Biochemist: The target is the FAD assembly factor SdhE from Pseudomonadota: MDNQLLLKKILYRSKYRGCKETDFLLGNFFTNHAQDLEQYDLELCEDFLNEDDMMIYDWIVTKDDFPKKYQKIILAIRNFHDINR

The starting binder is a nanobody, numbered sequentially along its chain: QVQLVESGGGPVEAGGSLRLSCAASGRNLRFYSLAWFRQAPGKEREFLSVLRLLINEISIADSVKGRFTMSRDPAKITVYLQMNGLKPEDTAVYYCAALKRGSRDDSYDPEEYDDWGQGTQVTVSS

Structure prediction before any mutation:
């Protein structure tokens, strides 16, 4: 898949999810990191964005634990929003 | 866990006004919804209003729209319920409540709320 197409898909999916809080957290993060998203493995970013909105919200905000494969991106999102568990 | 302390209740004559305050404390409060409920004697808790802090969005129950407004202190996590045109039917214990989660639906059900204040009594005389 063309990285530009995958990047556009990631940016769109991060903004239009249905949960307003999750839209805020993901849309702002991915928009501000569009230029360097490859450090997070774009296919893994897509997998993360395919997870359930409430699950994503809980991993970022509420819970101490999360799937290990998403650790880098979850911690980056937490850091971007100054979220201390 | 969020700690919630309501204040500002008391006796008031019909047609009068009161402003209730809810001081909230705890970690990561910006990710909470803060809501006002009330409970009249012998009745179930009634949703009045909710503020979703992360997105700064307020919803108010139709039954009190136009008379009650919700607001917040921009500098701290204190939310207010301004009550105008008070009626004897508004007599109740008023509660502040907190819910930590995102929701696709409005959270009008008191059972979804995790933390509650002790309440403040509002008594409206005719």
């Amino acid at each position: 898949m063309d990285n530009q197409l995958l990047l556009k898909k990631i940016l769109y999916r991060s903004k239009y999810r249905g949960c307003k809080e999750t839209d805020f957290l993901l849309g702002n993060f991915f928009t501000n990191h569009a230029q360097d998203l490859e450090q997070y493995d774009l296919e893994l970013c897509e997998d993360f964005l395919n997870e359930d909105d409430m699950m994503i919200y809980d991993w970022i905000v509420t819970k101490d634990d999360f799937p290990k494969k998403y650790q880098k991106i979850i911690l980056a999102i937490r850091n971007f929003h100054d979220i201390n568990r | 866990q969020v700690q919630l302390v309501e204040s500002g209740g008391g006796p008031v004559e019909a047609g009068g006004s009161l402003r209730l305050s809810c001081a909230a404390s705890g970690r990561n409060l910006r990710f909470y919804s803060l809501a006002w409920f009330r409970q009249a004697p012998g009745k179930e808790r009634e949703f009045l209003s909710v503020l979703r802090l992360l997105i700064n969005e307020i919803s108010i129950a139709d039954s009190v729209k136009g008379r009650f407004t919700m607001s917040r202190d921009p500098a701290k996590i204190t939310v207010y319920l301004q009550m105008n045109g008070l009626k004897p039917e508004d007599t109740a214990v008023y509660y502040c409540a907190a819910l930590k989660r995102g929701s696709r639906d409005d959270s009008y059900d008191p059972e979804e709320y995790d933390d509650w204040g002790q309440g403040t009594q509002v008594t409206v005389s005719s």

Where does it sit?

Structural biologist: On a mostly helical surface. Binder F31 in CDR1 lies against target V61 and I83, while N28 and R30 hydrogen-bond to the backbone near the target's C-terminus. In CDR2, L54 contacts target E21, F24 and L25, and R52 and E57 form salt bridges with target E21 and K20. CDR3's R104 pairs with target D53. Every structure and outcome here is computed, not measured.

Biochemist: What does K100A in CDR3 do?

Structural biologist: It ranks higher and becomes the incumbent, the design that the next mutations build on. Lysine only grazed target V61 and T62, whereas alanine packs against T62. Binder N28 and F31 gain packing on target I83 and Y57, although R104's salt bridge and some other contacts go. The short side chain probably allows a closer fit.

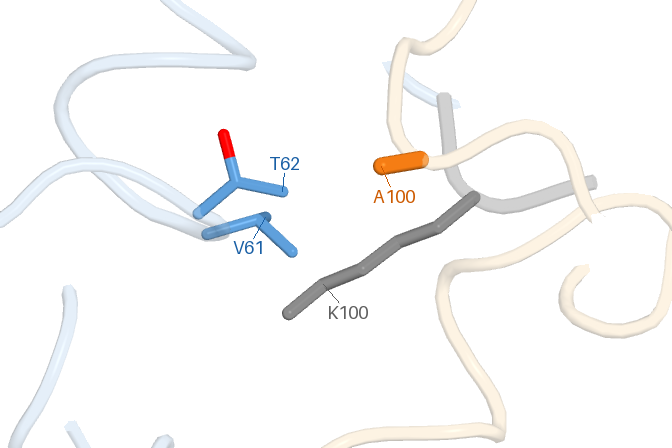
K100A beside target V61 and T62, with the old side chain gray, the new one orange and target residues blue. Each close-up shows one of several predicted models, with close polar atoms joined by dashes; the text goes by what most predictions agree on, which may be fewer bonds.

Biochemist: And L54V with R101G?

Structural biologist: Predicted binding is improved, and both are kept. Valine preserves leucine's contacts with target E21 and F24. Glycine gives up arginine's packing on target M54 and D58, while binder R27 and N28 gain hydrogen bonds to the backbone of target R85 and V61. Less bulk may let CDR1 settle, but neither mutation can take sole credit.

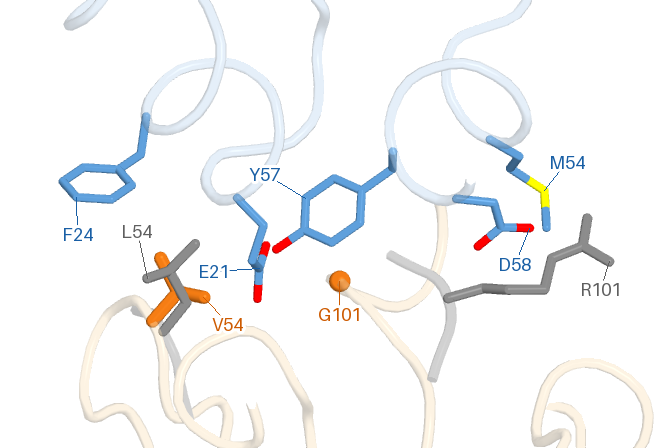
L54V and R101G with target E21, F24, M54, Y57 and D58.

Biochemist: What about R27K and F31W in CDR1?

Structural biologist: This variant ranks higher and takes over as incumbent. Lysine trades contact with target R85 for a salt bridge to D64. Tryptophan touches the same target residues as phenylalanine, F24, L25, Y57, V61, H81 and I83, and keeps the backbone hydrogen bond to Y57. Its larger ring may fill this hydrophobic pocket better, though the mutations aren't separated.

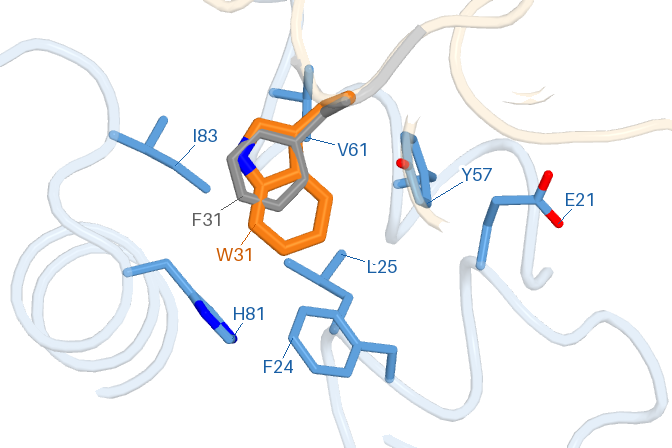
F31W among target F24, L25, Y57, V61, H81 and I83.

Biochemist: How do Y32T, S33Q and R104K fare?

Structural biologist: They rank far lower, with no reliable pose. The original residues only brushed the target: Y32 at V61 and T62, S33 at E21, and R104 at G18. Such light contacts don't explain the loss.

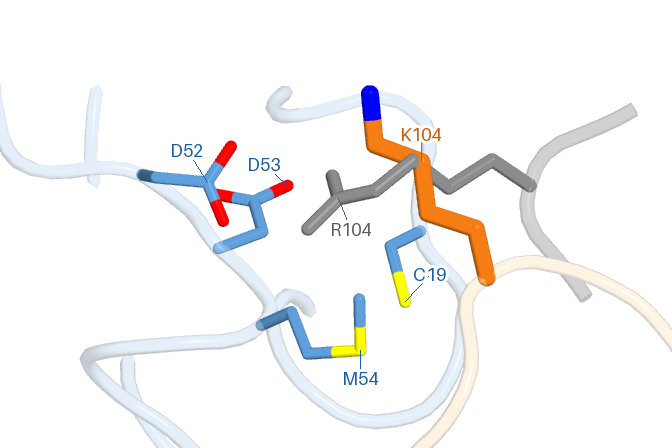
R104K near target C19, D52, D53 and M54.

Biochemist: N28V together with W31N?

Structural biologist: The pair is predicted to be strongly deleterious, and the binder can't be placed confidently. Valine lacks the amide with which N28 can hydrogen-bond to target V61 and N84, and asparagine puts a small polar group where tryptophan filled the pocket. Either could be responsible.

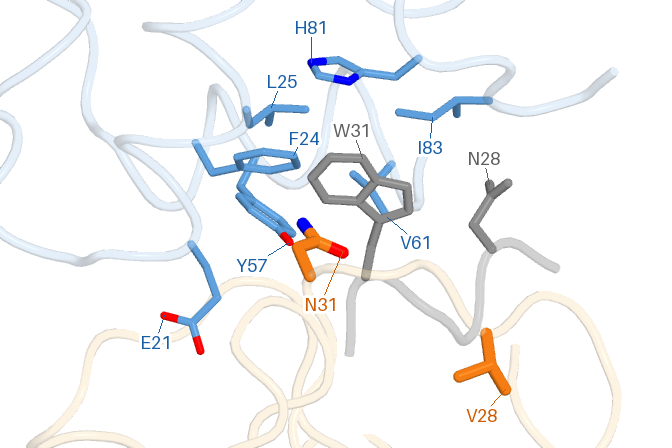
W31N and N28V overlaid on the incumbent's pose, near target F24, Y57, V61 and I83.

Biochemist: And N28Y with V54L?

Structural biologist: Predicted affinity is much lower. Tyrosine packs on target I83 and N84 and still bonds to N84's backbone, but loses the other N84 bond and the one to V61. Binder R30 also releases target H81. Leucine keeps valine's contacts, so I suspect position 28.

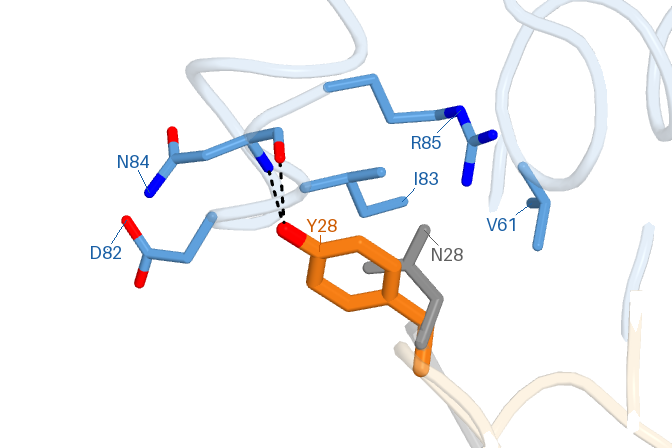
N28Y beside target V61, I83 and N84.

Biochemist: What happens with V54N and G101L?

Structural biologist: The variant ranks far lower and has no dependable pose. Asparagine puts a polar group where valine met target F24 and E21, and leucine adds bulk where glycine skimmed target E21 and Y57. Both are plausible causes.

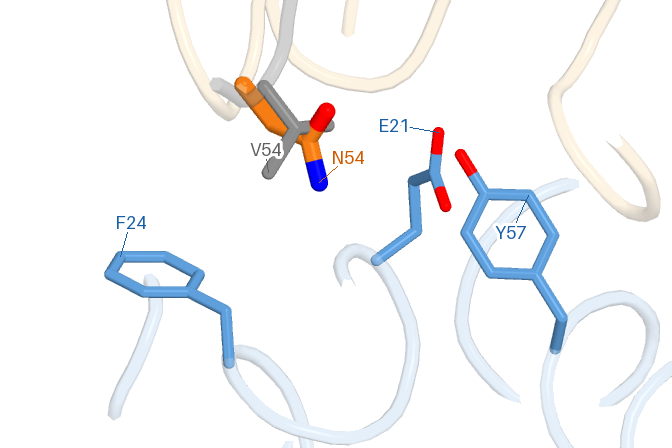
V54N with target E21, F24 and Y57.

Biochemist: I55A in CDR2, plus R104Y?

Structural biologist: Predicted binding is sharply reduced. Alanine still touches target K20, though with less surface to offer than isoleucine. Tyrosine finds no stable partner where arginine grazed target G18, and binder N28 loses a hydrogen bond to target N84. These modest changes hardly account for the drop.

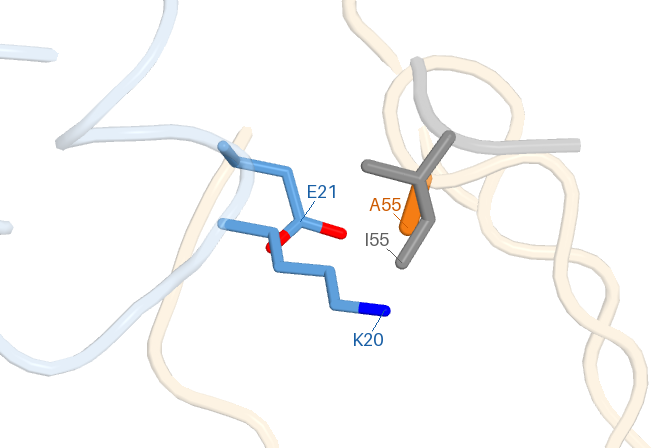
I55A next to target K20 and E21.

Biochemist: What of K27R, V54L and L99R together?

Structural biologist: They are predicted to be beneficial, giving a new incumbent. R27 exchanges the salt bridge to target D64 for packing and a backbone hydrogen bond at N84. L54 retains target E21 and F24, and R99 just reaches target M54, where leucine had no steady partner. Binder N28 regains target I83, while R30 loses its bond to H81. The credit can't be divided, but leucine is evidently acceptable at 54.

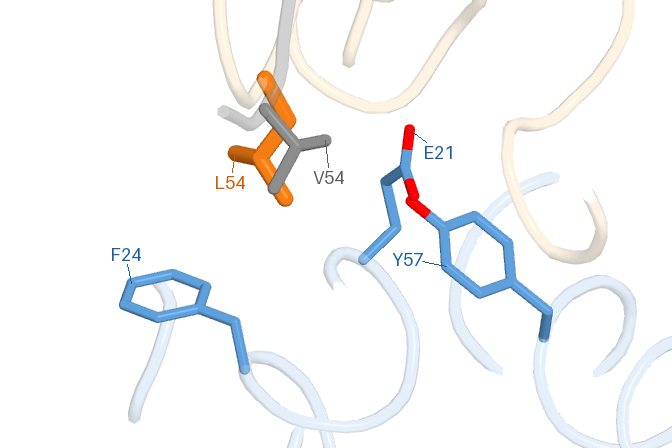
V54L with target E21, F24 and Y57.

Biochemist: And L54N alone?

Structural biologist: It ranks far lower. Yet asparagine still packs on target E21 and F24 and adds hydrogen bonds to E21's backbone and Y57, while binder S33, R52 and I55 gain contacts with E21. Presumably these don't repay the cost of burying an amide where leucine or valine offered a nonpolar surface.

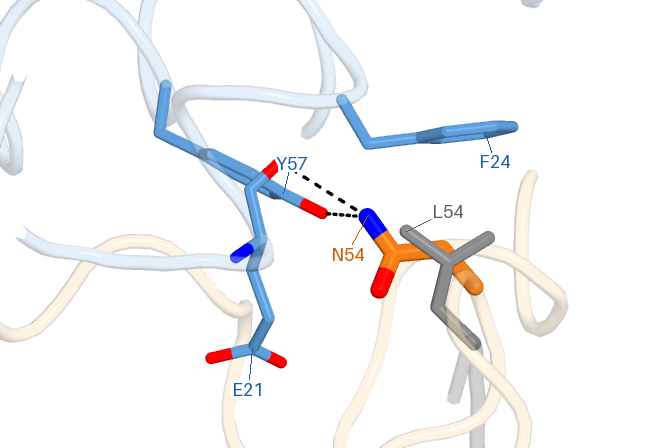
L54N beside target E21, F24 and Y57.

Biochemist: How about R27I, G101L and E112D?

Structural biologist: Predicted affinity is far lower. Isoleucine packs on target N84 but can't supply arginine's hydrogen bond, and binder N28 loses one there too. L101 now presses on target E21 and Y57, and D112 loses glutamate's faint touch on target M54. The weakened N84 network may matter, but no mutation is isolated.

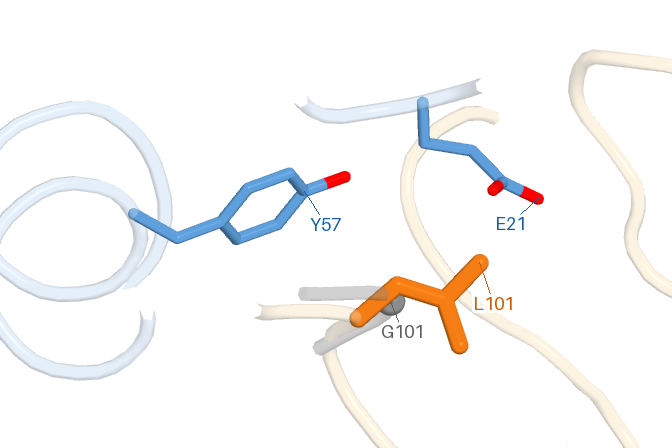
G101L against target E21 and Y57.

Biochemist: What does A100P do?

Structural biologist: It is predicted to be neutral, so alanine stays. Proline keeps the packing on target Y57 and adds T62, and binder R27 gains a hydrogen bond to target N84. Either compact, nonpolar residue seems to fit.

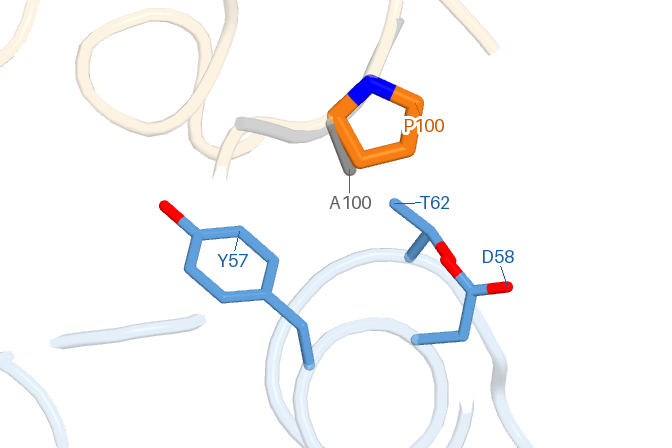
A100P with target Y57, D58 and T62.

Biochemist: W31E combined with Y32R?

Structural biologist: Predicted binding is greatly reduced, and no credible pose emerges. Glutamate would bring a charge into tryptophan's hydrophobic pocket, which is usually costly. Arginine also replaces the ring that now rests on target T62, so it may share the blame.

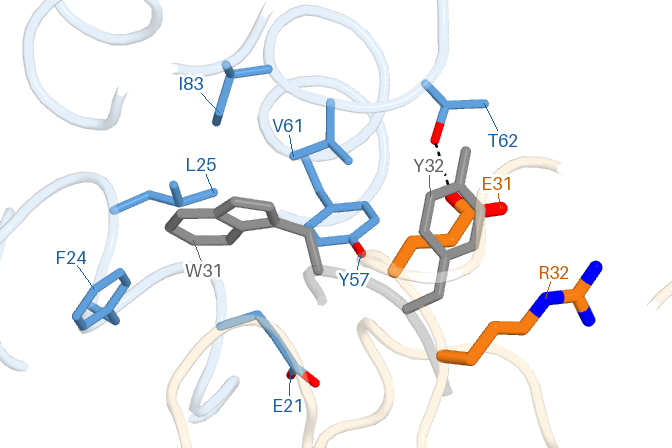
W31E and Y32R near target F24, L25, Y57, V61, T62 and I83.

Biochemist: And R30V with R52K?

Structural biologist: That ranks lower. Valine loses only a glancing contact with target H81, but K52 merely packs on target E21, where arginine formed a salt bridge. New bonds from CDR3 to target E21 and R17 don't compensate. The missing bridge is the likelier cause, suggesting that charge alone isn't enough.

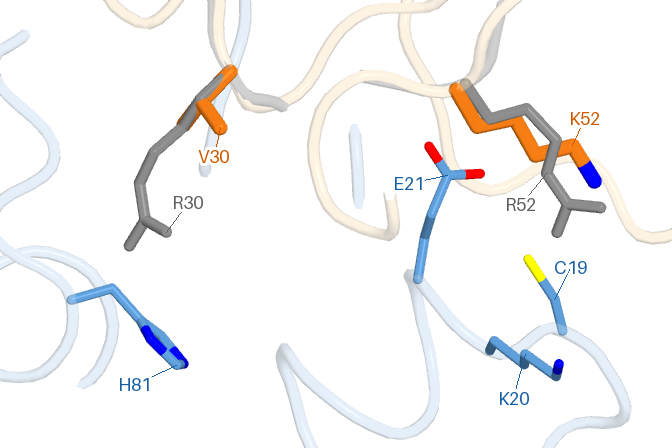
R52K and R30V with target K20, E21 and H81.

Biochemist: What about L54P and G102N?

Structural biologist: Together they are predicted to be highly deleterious. Proline keeps target E21 and F24 but could strain CDR2. N102 loses glycine's backbone hydrogen bond to target T22 and only skims C19, E21 and M54. Either may outweigh binder R30's new bonds to target H81 and D82.

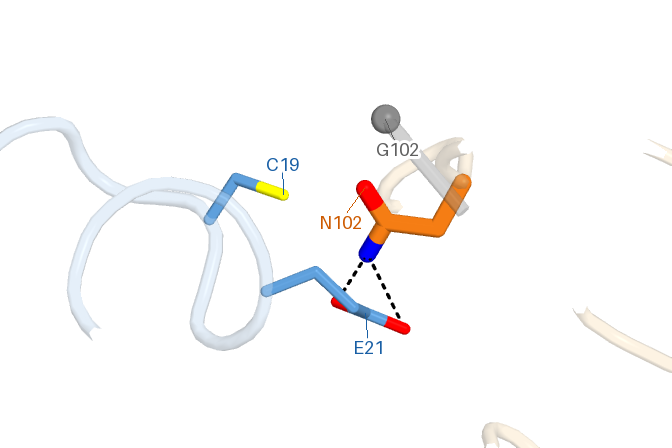
G102N near target C19 and E21, with the earlier binder overlaid on the new pose.

Biochemist: S103R in CDR3?

Structural biologist: Predicted binding is essentially unchanged, and serine stays. It barely reached target C19, whereas arginine packs on M54 and forms a salt bridge with D58. Perhaps immobilizing and desolvating a long side chain cancels the gain.

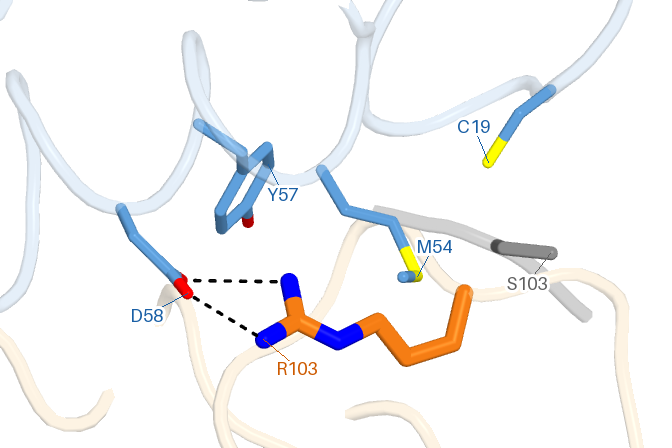
S103R with target C19, M54, Y57 and D58.

Biochemist: How does R30S with G102L come out?

Structural biologist: It ranks much lower. Serine drops the light touch on target H81. Leucine packs broadly on target C19, E21, D53, M54 and Y57, but the backbone bond to T22 disappears, as does a bond from binder N28 to target N84. Bulk at 102 may displace the loop.

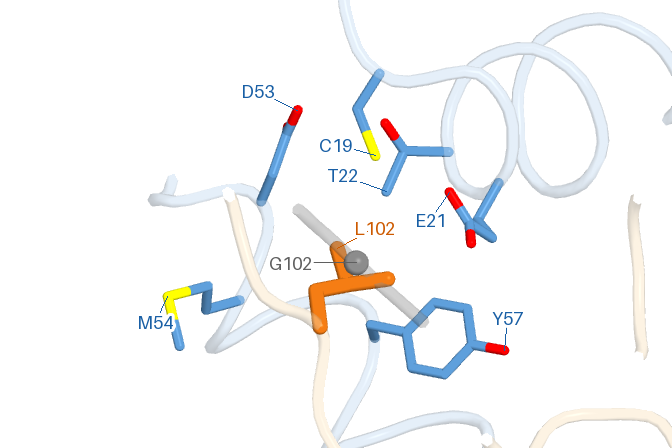
G102L among target C19, E21, T22, D53, M54 and Y57.

Biochemist: R30V, L54N and D106K?

Structural biologist: Predicted affinity is far lower, and the pose is uncertain. R30 had little contact with the target and D106 none that persisted. L54N was strongly deleterious in the predictions on its own, making it the main suspect.

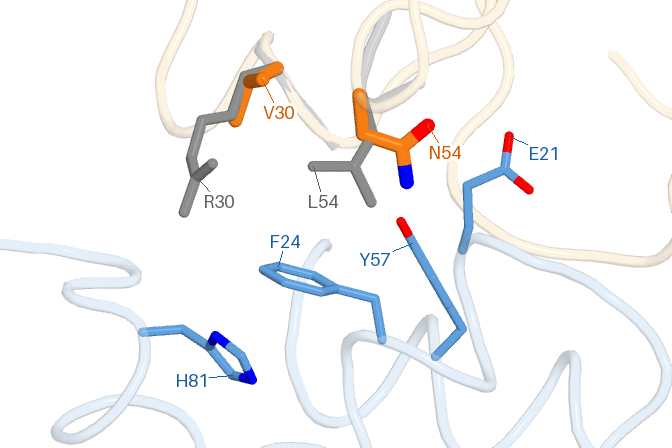
L54N and R30V overlaid on the incumbent's pose, near target E21, F24, Y57 and H81.

Biochemist: And G102Y with D106M?

Structural biologist: This one ranks lower. Tyrosine packs on target C19, but again the T22 bond is gone. Position 106 still has no steady partner, and binder D114 comes near target D58, a potentially repulsive pairing. Every replacement of G102 loses the T22 bond, though each comes with another mutation.

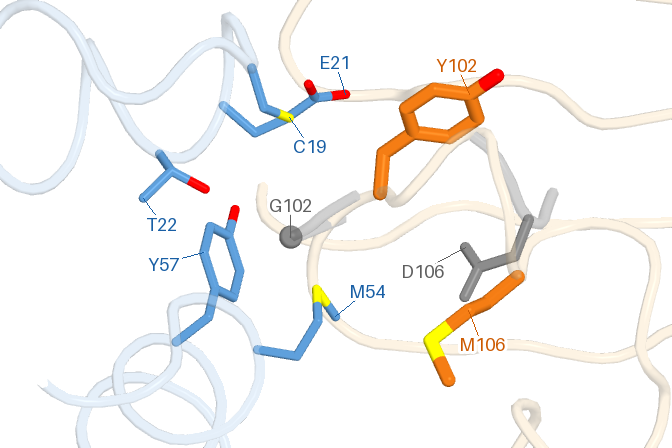
G102Y and D106M with target C19, E21, T22, M54 and Y57.

Biochemist: Which design is best overall?

Structural biologist: The incumbent that arose with K27R, V54L and L99R. Its net mutations are F31W, L99R, K100A and R101G, and it ranks far higher than the start, with a confidently predicted interface.

Its sequence is: QVQLVESGGGPVEAGGSLRLSCAASGRNLRWYSLAWFRQAPGKEREFLSVLRLLINEISIADSVKGRFTMSRDPAKITVYLQMNGLKPEDTAVYYCAARAGGSRDDSYDPEEYDDWGQGTQVTVSS

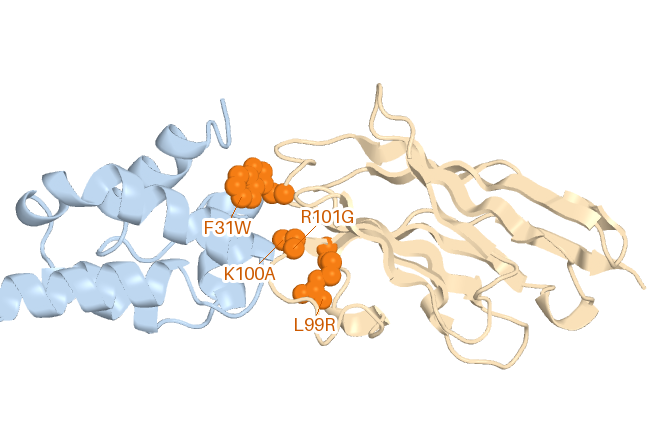
The final complex, with the target pale blue, the binder pale orange and side chains that differ from the start as orange spheres.

Biochemist: So what does this target want from a binder?

Structural biologist: The predictions favor a large aromatic at binder position 31, in the pocket formed by target F24, L25, Y57, V61, H81 and I83, and leucine or valine at 54 against target F24 and E21. Around that core, they favor N28 and R27 hydrogen-bonding at target N84, R52 pairing with target E21, and I55 and E57 meeting target K20. In CDR3, they favor alanine or proline at 100 and glycine at 101 and 102, with the backbone of 102 bonding to target T22.

They argue against polar or charged residues at 31, asparagine at 54, replacing N28 or R52, and bulk at 101 or 102, although only the evidence against asparagine at 54 comes from a lone mutation. Extra hydrogen bonds or salt bridges don't by themselves raise predicted affinity.